Researcher: How does a nanobody grip a site where greasy helix side chains lie among charged ones, when it must cover the former without stranding the latter away from water? The target is a bacterial RNA polymerase sigma factor, or possibly one domain of it.

The target sequence is MASDFGCPDQITTLGETEEVLFKSLKKLKRPYQDVIILRKIKDLTIKETAEILGWKESKVKTTLFRGLDALRKQMEKEGYVNEKR

The starting nanobody is QVQLVESGGGLVQAGGSLRLSCAASGYISSIFSVGWYRQAPGKERELVAGIFIGFGITYYADSVKGRFTISRDNAKNTVYLQMNSLKPEDTAVYYCAAKLRGSKRFRYWGQGTQVTVSS

Here is the predicted structure of the unmutated complex.
Amino acid sequence: MASDFGCPDQITTLGETEEVLFKSLKKLKRPYQDVIILRKIKDLTIKETAEILGWKESKVKTTLFRGLDALRKQMEKEGYVNEKR
Amino acid sequence: QVQLVESGGGLVQAGGSLRLSCAASGYISSIFSVGWYRQAPGKERELVAGIFIGFGITYYADSVKGRFTISRDNAKNTVYLQMNSLKPEDTAVYYCAAKLRGSKRFRYWGQGTQVTVSS
Repeated sequence: MASDFGCPDQITTLGETEEVLFKSLKKLKRPYQDVIILRKIKDLTIKETAEILGWKESKVKTTLFRGLDALRKQMEKEGYVNEKR
Repeated sequence: QVQLVESGGGLVQAGGSLRLSCAASGYISSIFSVGWYRQAPGKERELVAGIFIGFGITYYADSVKGRFTISRDNAKNTVYLQMNSLKPEDTAVYYCAAKLRGSKRFRYWGQGTQVTVSS
């Protein structure tokens, strides 16, 4: 067993950030969720993702780009990503 | 199995800059996120910055926002922490850590690199 180093609050804070990422993902429009899950969580290629979703590869690329931007913005609303005010 | 090696620490005057590197090797395709932590003597270890690999999304502690930038060089499998406008309060041992896909916590830690900021 690898020993934990540091205090619980530090480790909890990073864990909370990752929880916010997944919670934020679930708040996005379904096409964004689907393309992000397939491409970035399940690690499928653009071609494989296009086949599954029934999209052109260009739509996979464009929707992924927009989806990742939407994910970042959603996380900023929840105070976890650097947001300039 | 992932190995992480930090470098780039040192002694620097207040207001100066350093760039830390975290080089990853081994089964690096499974890395989900990389974080930079720091621990000063007598203090608790704290997360400074993080990056979600593949998502291009970054996180910064409030104390370093606007001064530190985390980035990744995909070709070298290296995550950087650019530290600008350094203050004596930034003095600490800096550690990089990696969380793998499907893991509930960071499983791999580097050995640490000392950063000392003199006034």

Modeller: Every structure and outcome here is a computational prediction, not an assay result. Numbering runs sequentially along each chain, with no antibody scheme. At the start, the binder's CDR2 lays Phe52, Phe55 and Ile57 against target helices, around Leu21, Leu71 and Met75. In CDR3, Lys99 and Arg101 pair with the target's Glu18 and Asp43. This design is our first reference, and each round is compared with the reference then standing.

Researcher: What does Phe55Tyr + Phe106Trp do?

Modeller: It is predicted to impair binding, so the reference stays. Binder Phe55 rests on the target's Lys40 and Leu71, while Phe106 in CDR3 has no stable partner. The variant cannot be placed reliably. A hydroxyl may be unwelcome in Phe55's greasy surroundings, but either replacement could be responsible.

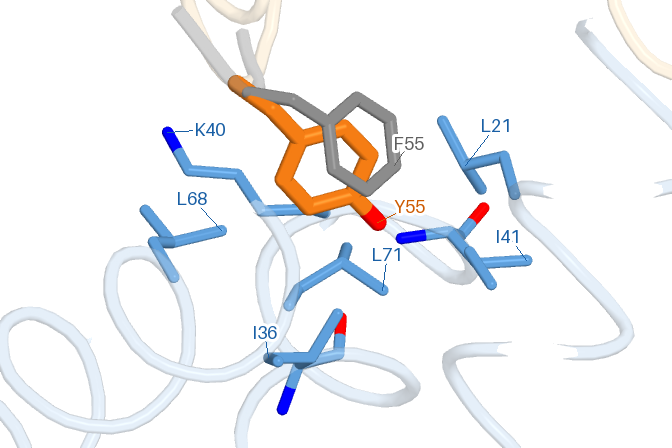
Phe55Tyr, laid onto the earlier pose near target Leu21, Lys40 and Leu71, with the old side chain gray, the new one orange and target residues blue. These views use one predicted model apiece and draw its polar contacts as dashes; only those that persist from model to model count as bonds in the text.

Researcher: And Tyr59Phe + Lys99Asn?

Modeller: A predicted gain, and this becomes the reference. Without its hydroxyl, the CDR2 ring at 59 touches target Leu14 as well as Thr17. Asn99 trades lysine's salt bridge to Glu18 for a hydrogen bond and also meets Leu14, whose backbone now hydrogen-bonds to binder Tyr37. Better enclosure of that leucine may explain the gain, though the credit cannot be divided.

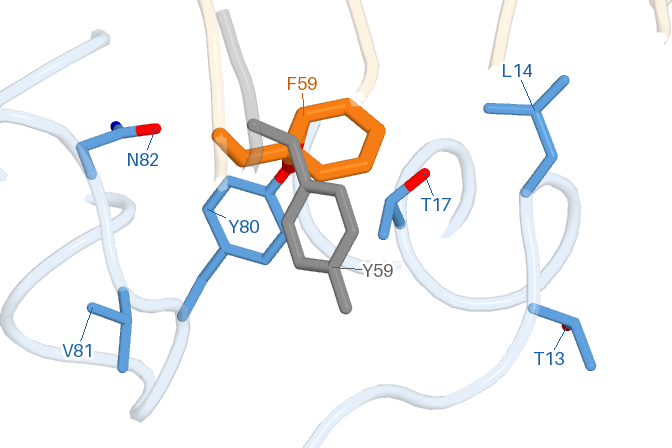
Tyr59Phe beside target Leu14, Thr17 and Tyr80.

Researcher: How does Phe55Leu + Arg101Ile fare?

Modeller: Computed binding goes down, and neither is kept. Leu55 retains the target's Leu21, Lys40 and Leu68 but misses Leu71. Ile101 settles against Phe22 and Ile41, where arginine only skimmed the surface, yet it offers no charge to nearby Asp43. Binder Asn99 also loses its hydrogen bond to Glu18. The new hydrophobic contacts apparently fail to compensate.

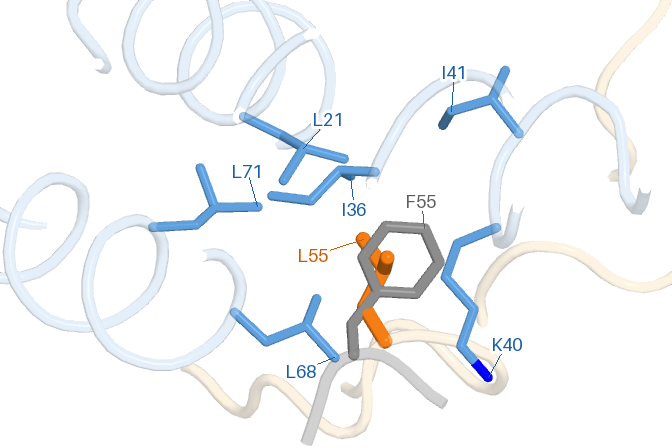
Phe55Leu among target Leu21, Lys40, Leu68 and Leu71.

Researcher: What about Ile28Thr + Arg107Ser?

Modeller: The pair is predicted to improve binding and enters the reference. Position 28 in CDR1 has no lasting target contact either way, and Ser107 gives up arginine's faint brush with target residues 13 to 15. Binder Arg101 now lies against Asp43, but the contacts do not really explain the improvement.

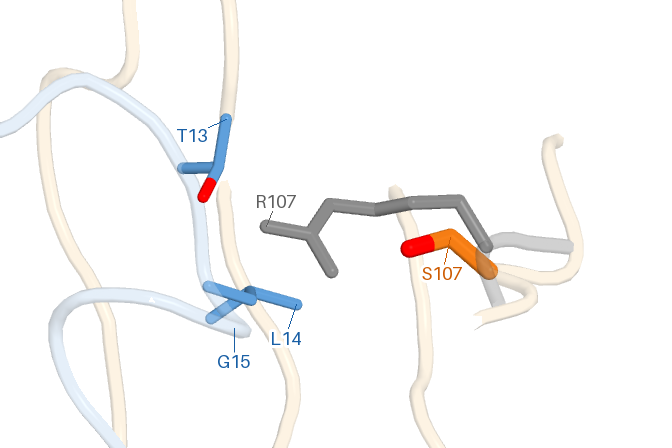
Arg107Ser near target Thr13, Leu14 and Gly15.

Researcher: What happens with Phe52Ile + Phe55Ile?

Modeller: A large predicted loss, leaving the reference unchanged. Binder Phe52 spans the target's Thr17, Glu18, Leu21 and Met75, whereas isoleucine keeps only Leu21. Ile55 falls short of Leu71, and the salt bridge from Arg101 to Asp43 disappears. Isoleucine is hydrophobic too, but it probably lacks the reach and flat face of these rings.

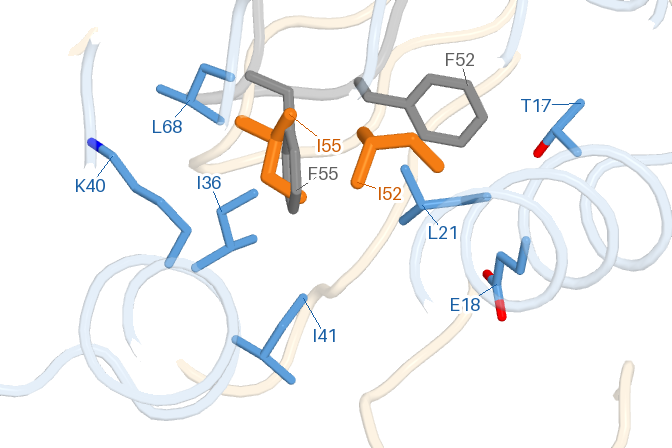
Phe52Ile and Phe55Ile facing target Thr17, Glu18, Leu21 and Lys40.

Researcher: And Val34Ala + Phe55Tyr?

Modeller: This is predicted to weaken binding greatly and is dropped. Position 34 in CDR1 only grazes target Leu14, before and after. Tyr55 loses Leu71, the nanobody shifts, and its Ile57 and Tyr60 leave the target's Val81 and Asn82. The hydroxyl may be at fault, or alanine may leave a cavity within the nanobody.

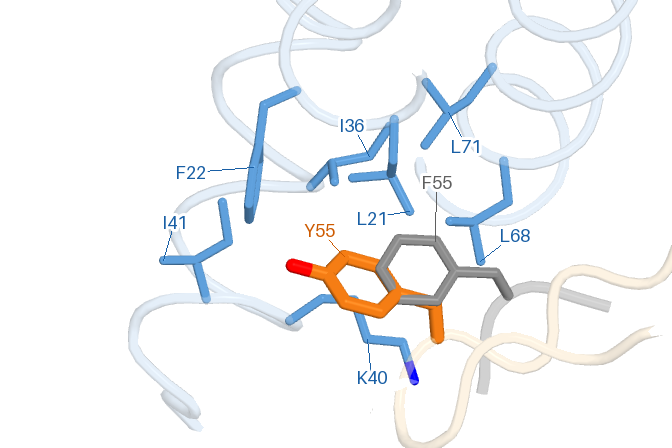
Phe55Tyr near target Leu21, Lys40 and Leu71.

Researcher: What comes of Gly54Asn + Thr58Asp + Phe59Leu?

Modeller: Computed binding falls sharply, so the reference stands. Asn54 hydrogen-bonds to the backbone of target Lys40, Asp58 forms a salt bridge with Arg72, and Leu59 moves from Thr17 to Leu14 and Val81. However, binder Ser33 loses its hydrogen bond to Glu18, while Tyr37 and Asn99 no longer press on Leu14. Attractive new contacts seem to come at the cost of established ones.

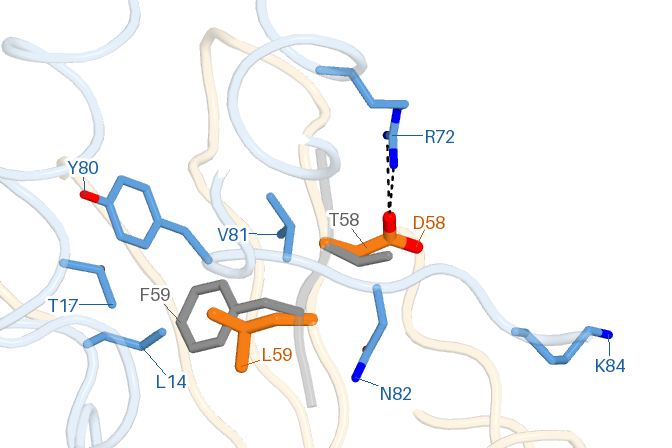
Thr58Asp and Phe59Leu with target Leu14, Thr17, Arg72 and Val81.

Researcher: How about Phe32Lys + Ser33Lys + Phe59Thr?

Modeller: These are predicted to be very damaging, and none is retained. The CDR1 lysines pair with target Asp43 and Glu18, and Thr59 hydrogen-bonds to Thr17. But Phe32's cover over target Phe22 is gone, the binder moves, and its Tyr37 loses Leu14. Exposed salt bridges compete with water, so they may be poor substitutes for aromatic packing.

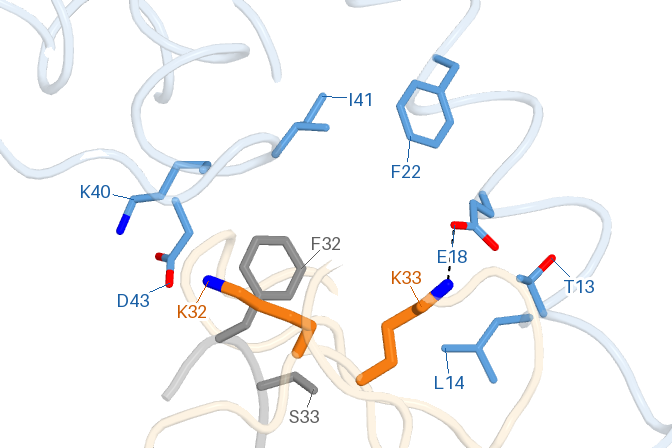
Phe32Lys and Ser33Lys near target Glu18, Phe22 and Asp43.

Researcher: And Phe32Tyr + Phe52Tyr + Phe55Asp?

Modeller: The result is a large predicted loss, and we keep the reference. No dependable binding geometry emerges. The original rings cover target Phe22, Leu21, Met75 and Leu71, and every replacement adds polarity. Burying aspartate among leucines would be especially costly, though its share is unknown.

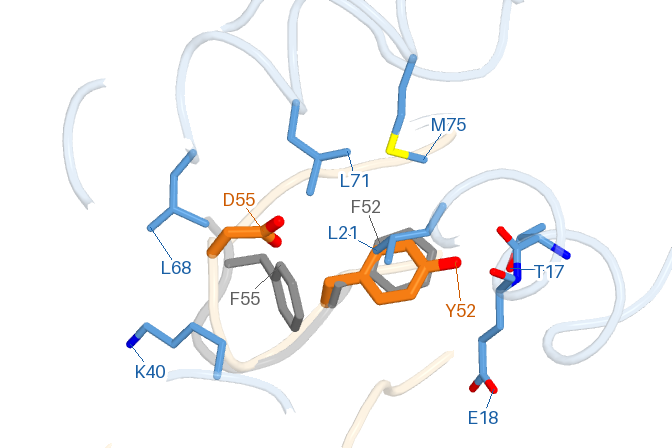
Phe52Tyr and Phe55Asp, laid onto the earlier pose near target Glu18, Leu21, Leu71 and Met75.

Researcher: What does Val34Tyr + Phe55Tyr give?

Modeller: It is predicted to impair binding severely and is set aside. The variant's placement is uncertain, so new contacts cannot be read. Binder Val34 scarcely reaches target Leu14, and a ring there might crowd the nanobody itself. Tyr55 again brings a hydroxyl toward hydrophobic surface.

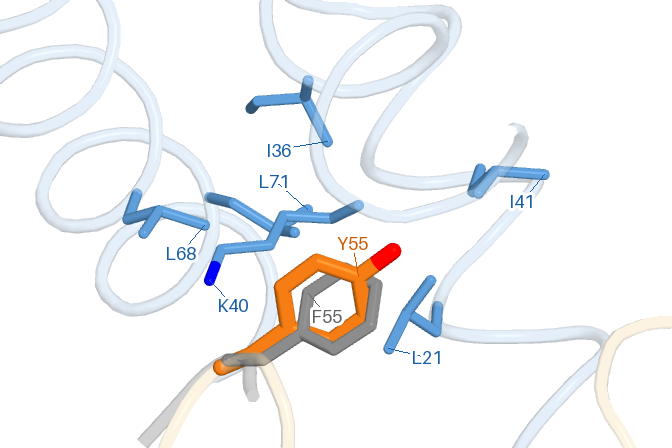
Phe55Tyr, laid onto the earlier pose beside target Leu21, Leu68 and Leu71.

Researcher: What about Phe59Leu alone?

Modeller: Computed binding drops steeply, so Phe59 stays. Leucine still touches target Thr17, but the nanobody sits differently: its Tyr37 and Asn99 lose packing with Leu14, and its Leu47 leaves Thr12. Here a single replacement is responsible. I infer that the ring helps seat the neighbouring framework, which its own contact would hardly suggest.

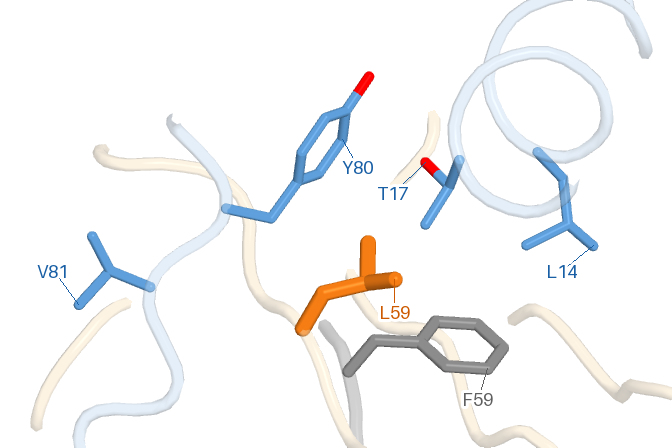
Phe59Leu near target Leu14, Thr17, Tyr80 and Val81.

Researcher: And Thr58Leu + Arg105Lys + Phe106Tyr?

Modeller: This combination is predicted to strengthen binding and becomes the reference. Thr58 had only glancing contact with the target loop around Val81. Leu58 lies against Val81 and Glu83 and makes a backbone-to-backbone hydrogen bond with Val81. Binder Gly56 pairs likewise with Glu83, Phe55's backbone bonds to Arg72, and Phe52 reaches Tyr80, although Ile57 and Tyr60 give up loop contacts. Positions 105 and 106 have no settled partners before or after, making Leu58 the likeliest contributor, though it is not isolated.

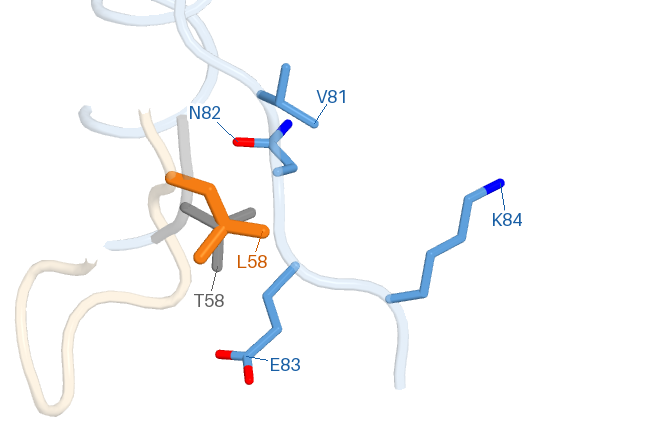
Thr58Leu alongside target Val81, Asn82 and Glu83.

Researcher: How does Phe32Ile + Leu58Trp + Ala97Met do?

Modeller: A heavy predicted loss, so it goes no further. The complex has no trustworthy arrangement. Ile32 removes a ring from target Glu18 and Phe22, Trp58 adds bulk beside the backbone pairing with Val81, and Met97 enlarges a CDR3 residue at the fringe of Leu14. Any of them could disturb the fit.

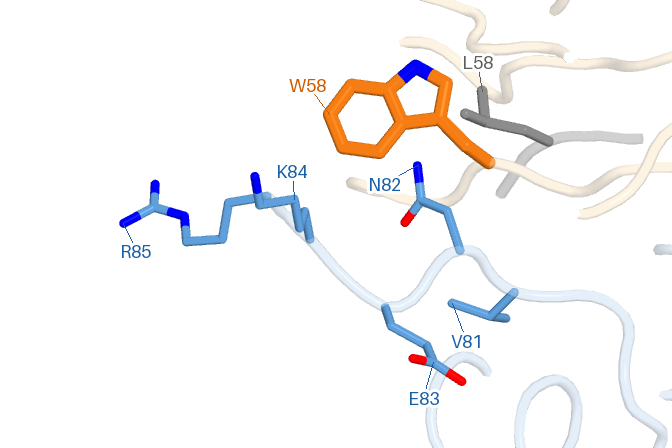
Leu58Trp beside target Val81, Glu83 and Arg85.

Researcher: What about Ile51Lys?

Modeller: It is predicted to be advantageous and joins the reference. Isoleucine at this CDR2 position hardly meets target Glu83, whereas lysine forms a salt bridge with it. That probably explains the gain: a long, positive side chain reaches an acid on the loop already held by backbone bonds, with no notable contact sacrificed.

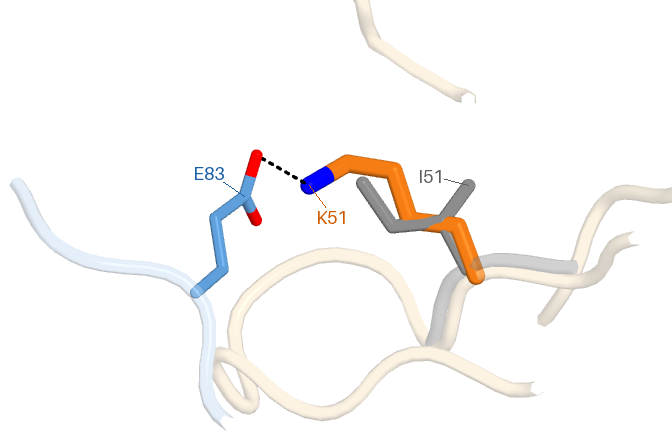
Ile51Lys with target Glu83.

Researcher: And Phe55Tyr + Leu100Arg?

Modeller: Computed binding goes far down, and the reference holds. Tyr55 preserves phenylalanine's contacts, including target Leu68 and Leu71, while position 100 in CDR3 stays unengaged. Farther away, binder Leu47 and Lys65 lose hydrogen bonds to the backbones of Thr12 and Gly79, and Phe59 leaves Ile11. The local contacts do not account for this.

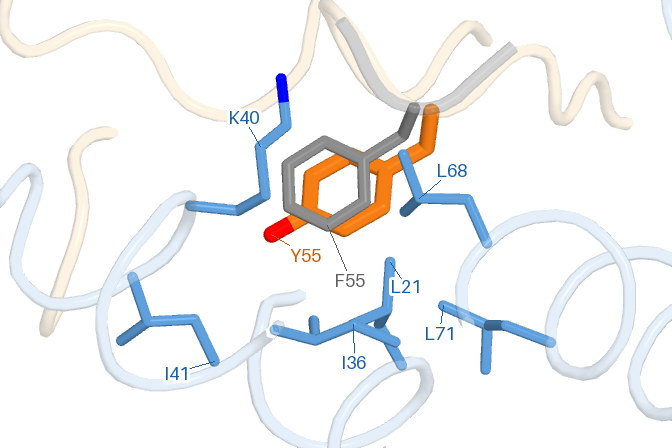
Phe55Tyr among target Leu21, Lys40, Leu68 and Leu71.

Researcher: What follows from Phe32Trp + Lys51Trp?

Modeller: The pair is predicted to be highly damaging and is discarded. Its position on the target is unresolved. Trp51 cannot supply lysine's salt bridge to Glu83, and Trp32 may be too large for the space phenylalanine fills against target Glu18, Leu21 and Phe22.

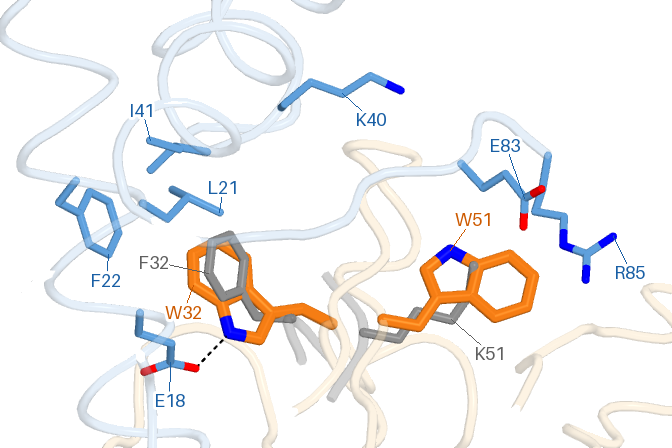
Phe32Trp and Lys51Trp near target Glu18, Phe22 and Glu83.

Researcher: And Ile57Phe?

Modeller: A large predicted loss, so Ile57 remains. The ring keeps isoleucine's contacts with target Leu71, Arg72, Met75 and Tyr80 and adds Leu21. Yet binder Phe55 loses its backbone hydrogen bond to Arg72, and Arg101 its salt bridge to Asp43. The extra bulk probably pushes a snug interface out of alignment.

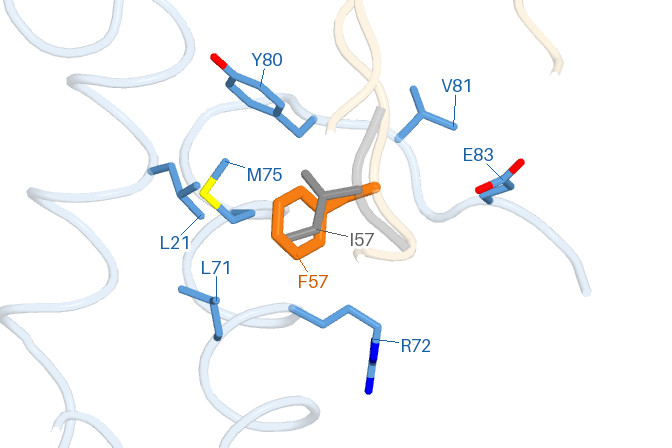
Ile57Phe among target Leu21, Leu71, Arg72, Met75 and Tyr80.

Researcher: What does Phe55Tyr + Lys104Ile do?

Modeller: It is predicted to weaken binding markedly, and the reference is unchanged. No convincing placement is found. Binder Lys104 in CDR3 has no regular target partner, so suspicion falls on Tyr55 among the target's leucines. Every variant carrying it fares worse, although it never appears alone.

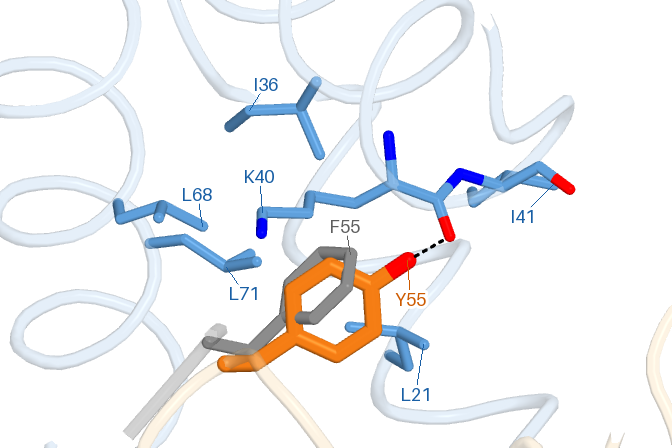
Phe55Tyr near target Leu21, Ile36, Leu68 and Leu71.

Researcher: Which design comes out best overall?

Modeller: The reference reached with Ile51Lys. It carries Ile28Thr + Ile51Lys + Thr58Leu + Tyr59Phe + Lys99Asn + Arg105Lys + Phe106Tyr + Arg107Ser. Its predicted binding is far better than the start's, and its interface is modelled with confidence.

Its sequence is QVQLVESGGGLVQAGGSLRLSCAASGYTSSIFSVGWYRQAPGKERELVAGKFIGFGILFYADSVKGRFTISRDNAKNTVYLQMNSLKPEDTAVYYCAANLRGSKKYSYWGQGTQVTVSS

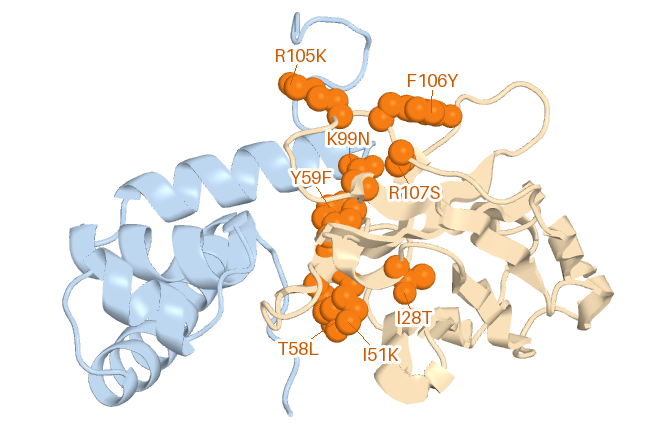
The whole final complex, with the target pale blue, the binder pale orange and side chains that differ from the start as orange spheres.

Researcher: What does this target want from a binder?

Modeller: The predictions favor a closely fitted hydrophobic centre: binder phenylalanines at 32, 52 and 55 around target Leu21, with isoleucine at 57 against Leu71 and Met75. Phe59 by Thr17 appears to help keep binder Tyr37 and Leu47 seated on target residues 12 to 14. Around that centre, they favor binder Ser33 and Asn99 hydrogen-bonding to Glu18, Arg101 pairing with Asp43, and Lys51 with Glu83. Backbone bonds from binder Gly54, Gly56 and Leu58 hold the target's Lys40, Glu83 and Val81.

The clearest things to avoid are leucine at 59 and phenylalanine at 57. Evidence from combined replacements also argues against making the central rings smaller, larger or more polar. Charge is favored where it adds to the existing fit, and a new contact seems worth little when it dislodges the ones around it.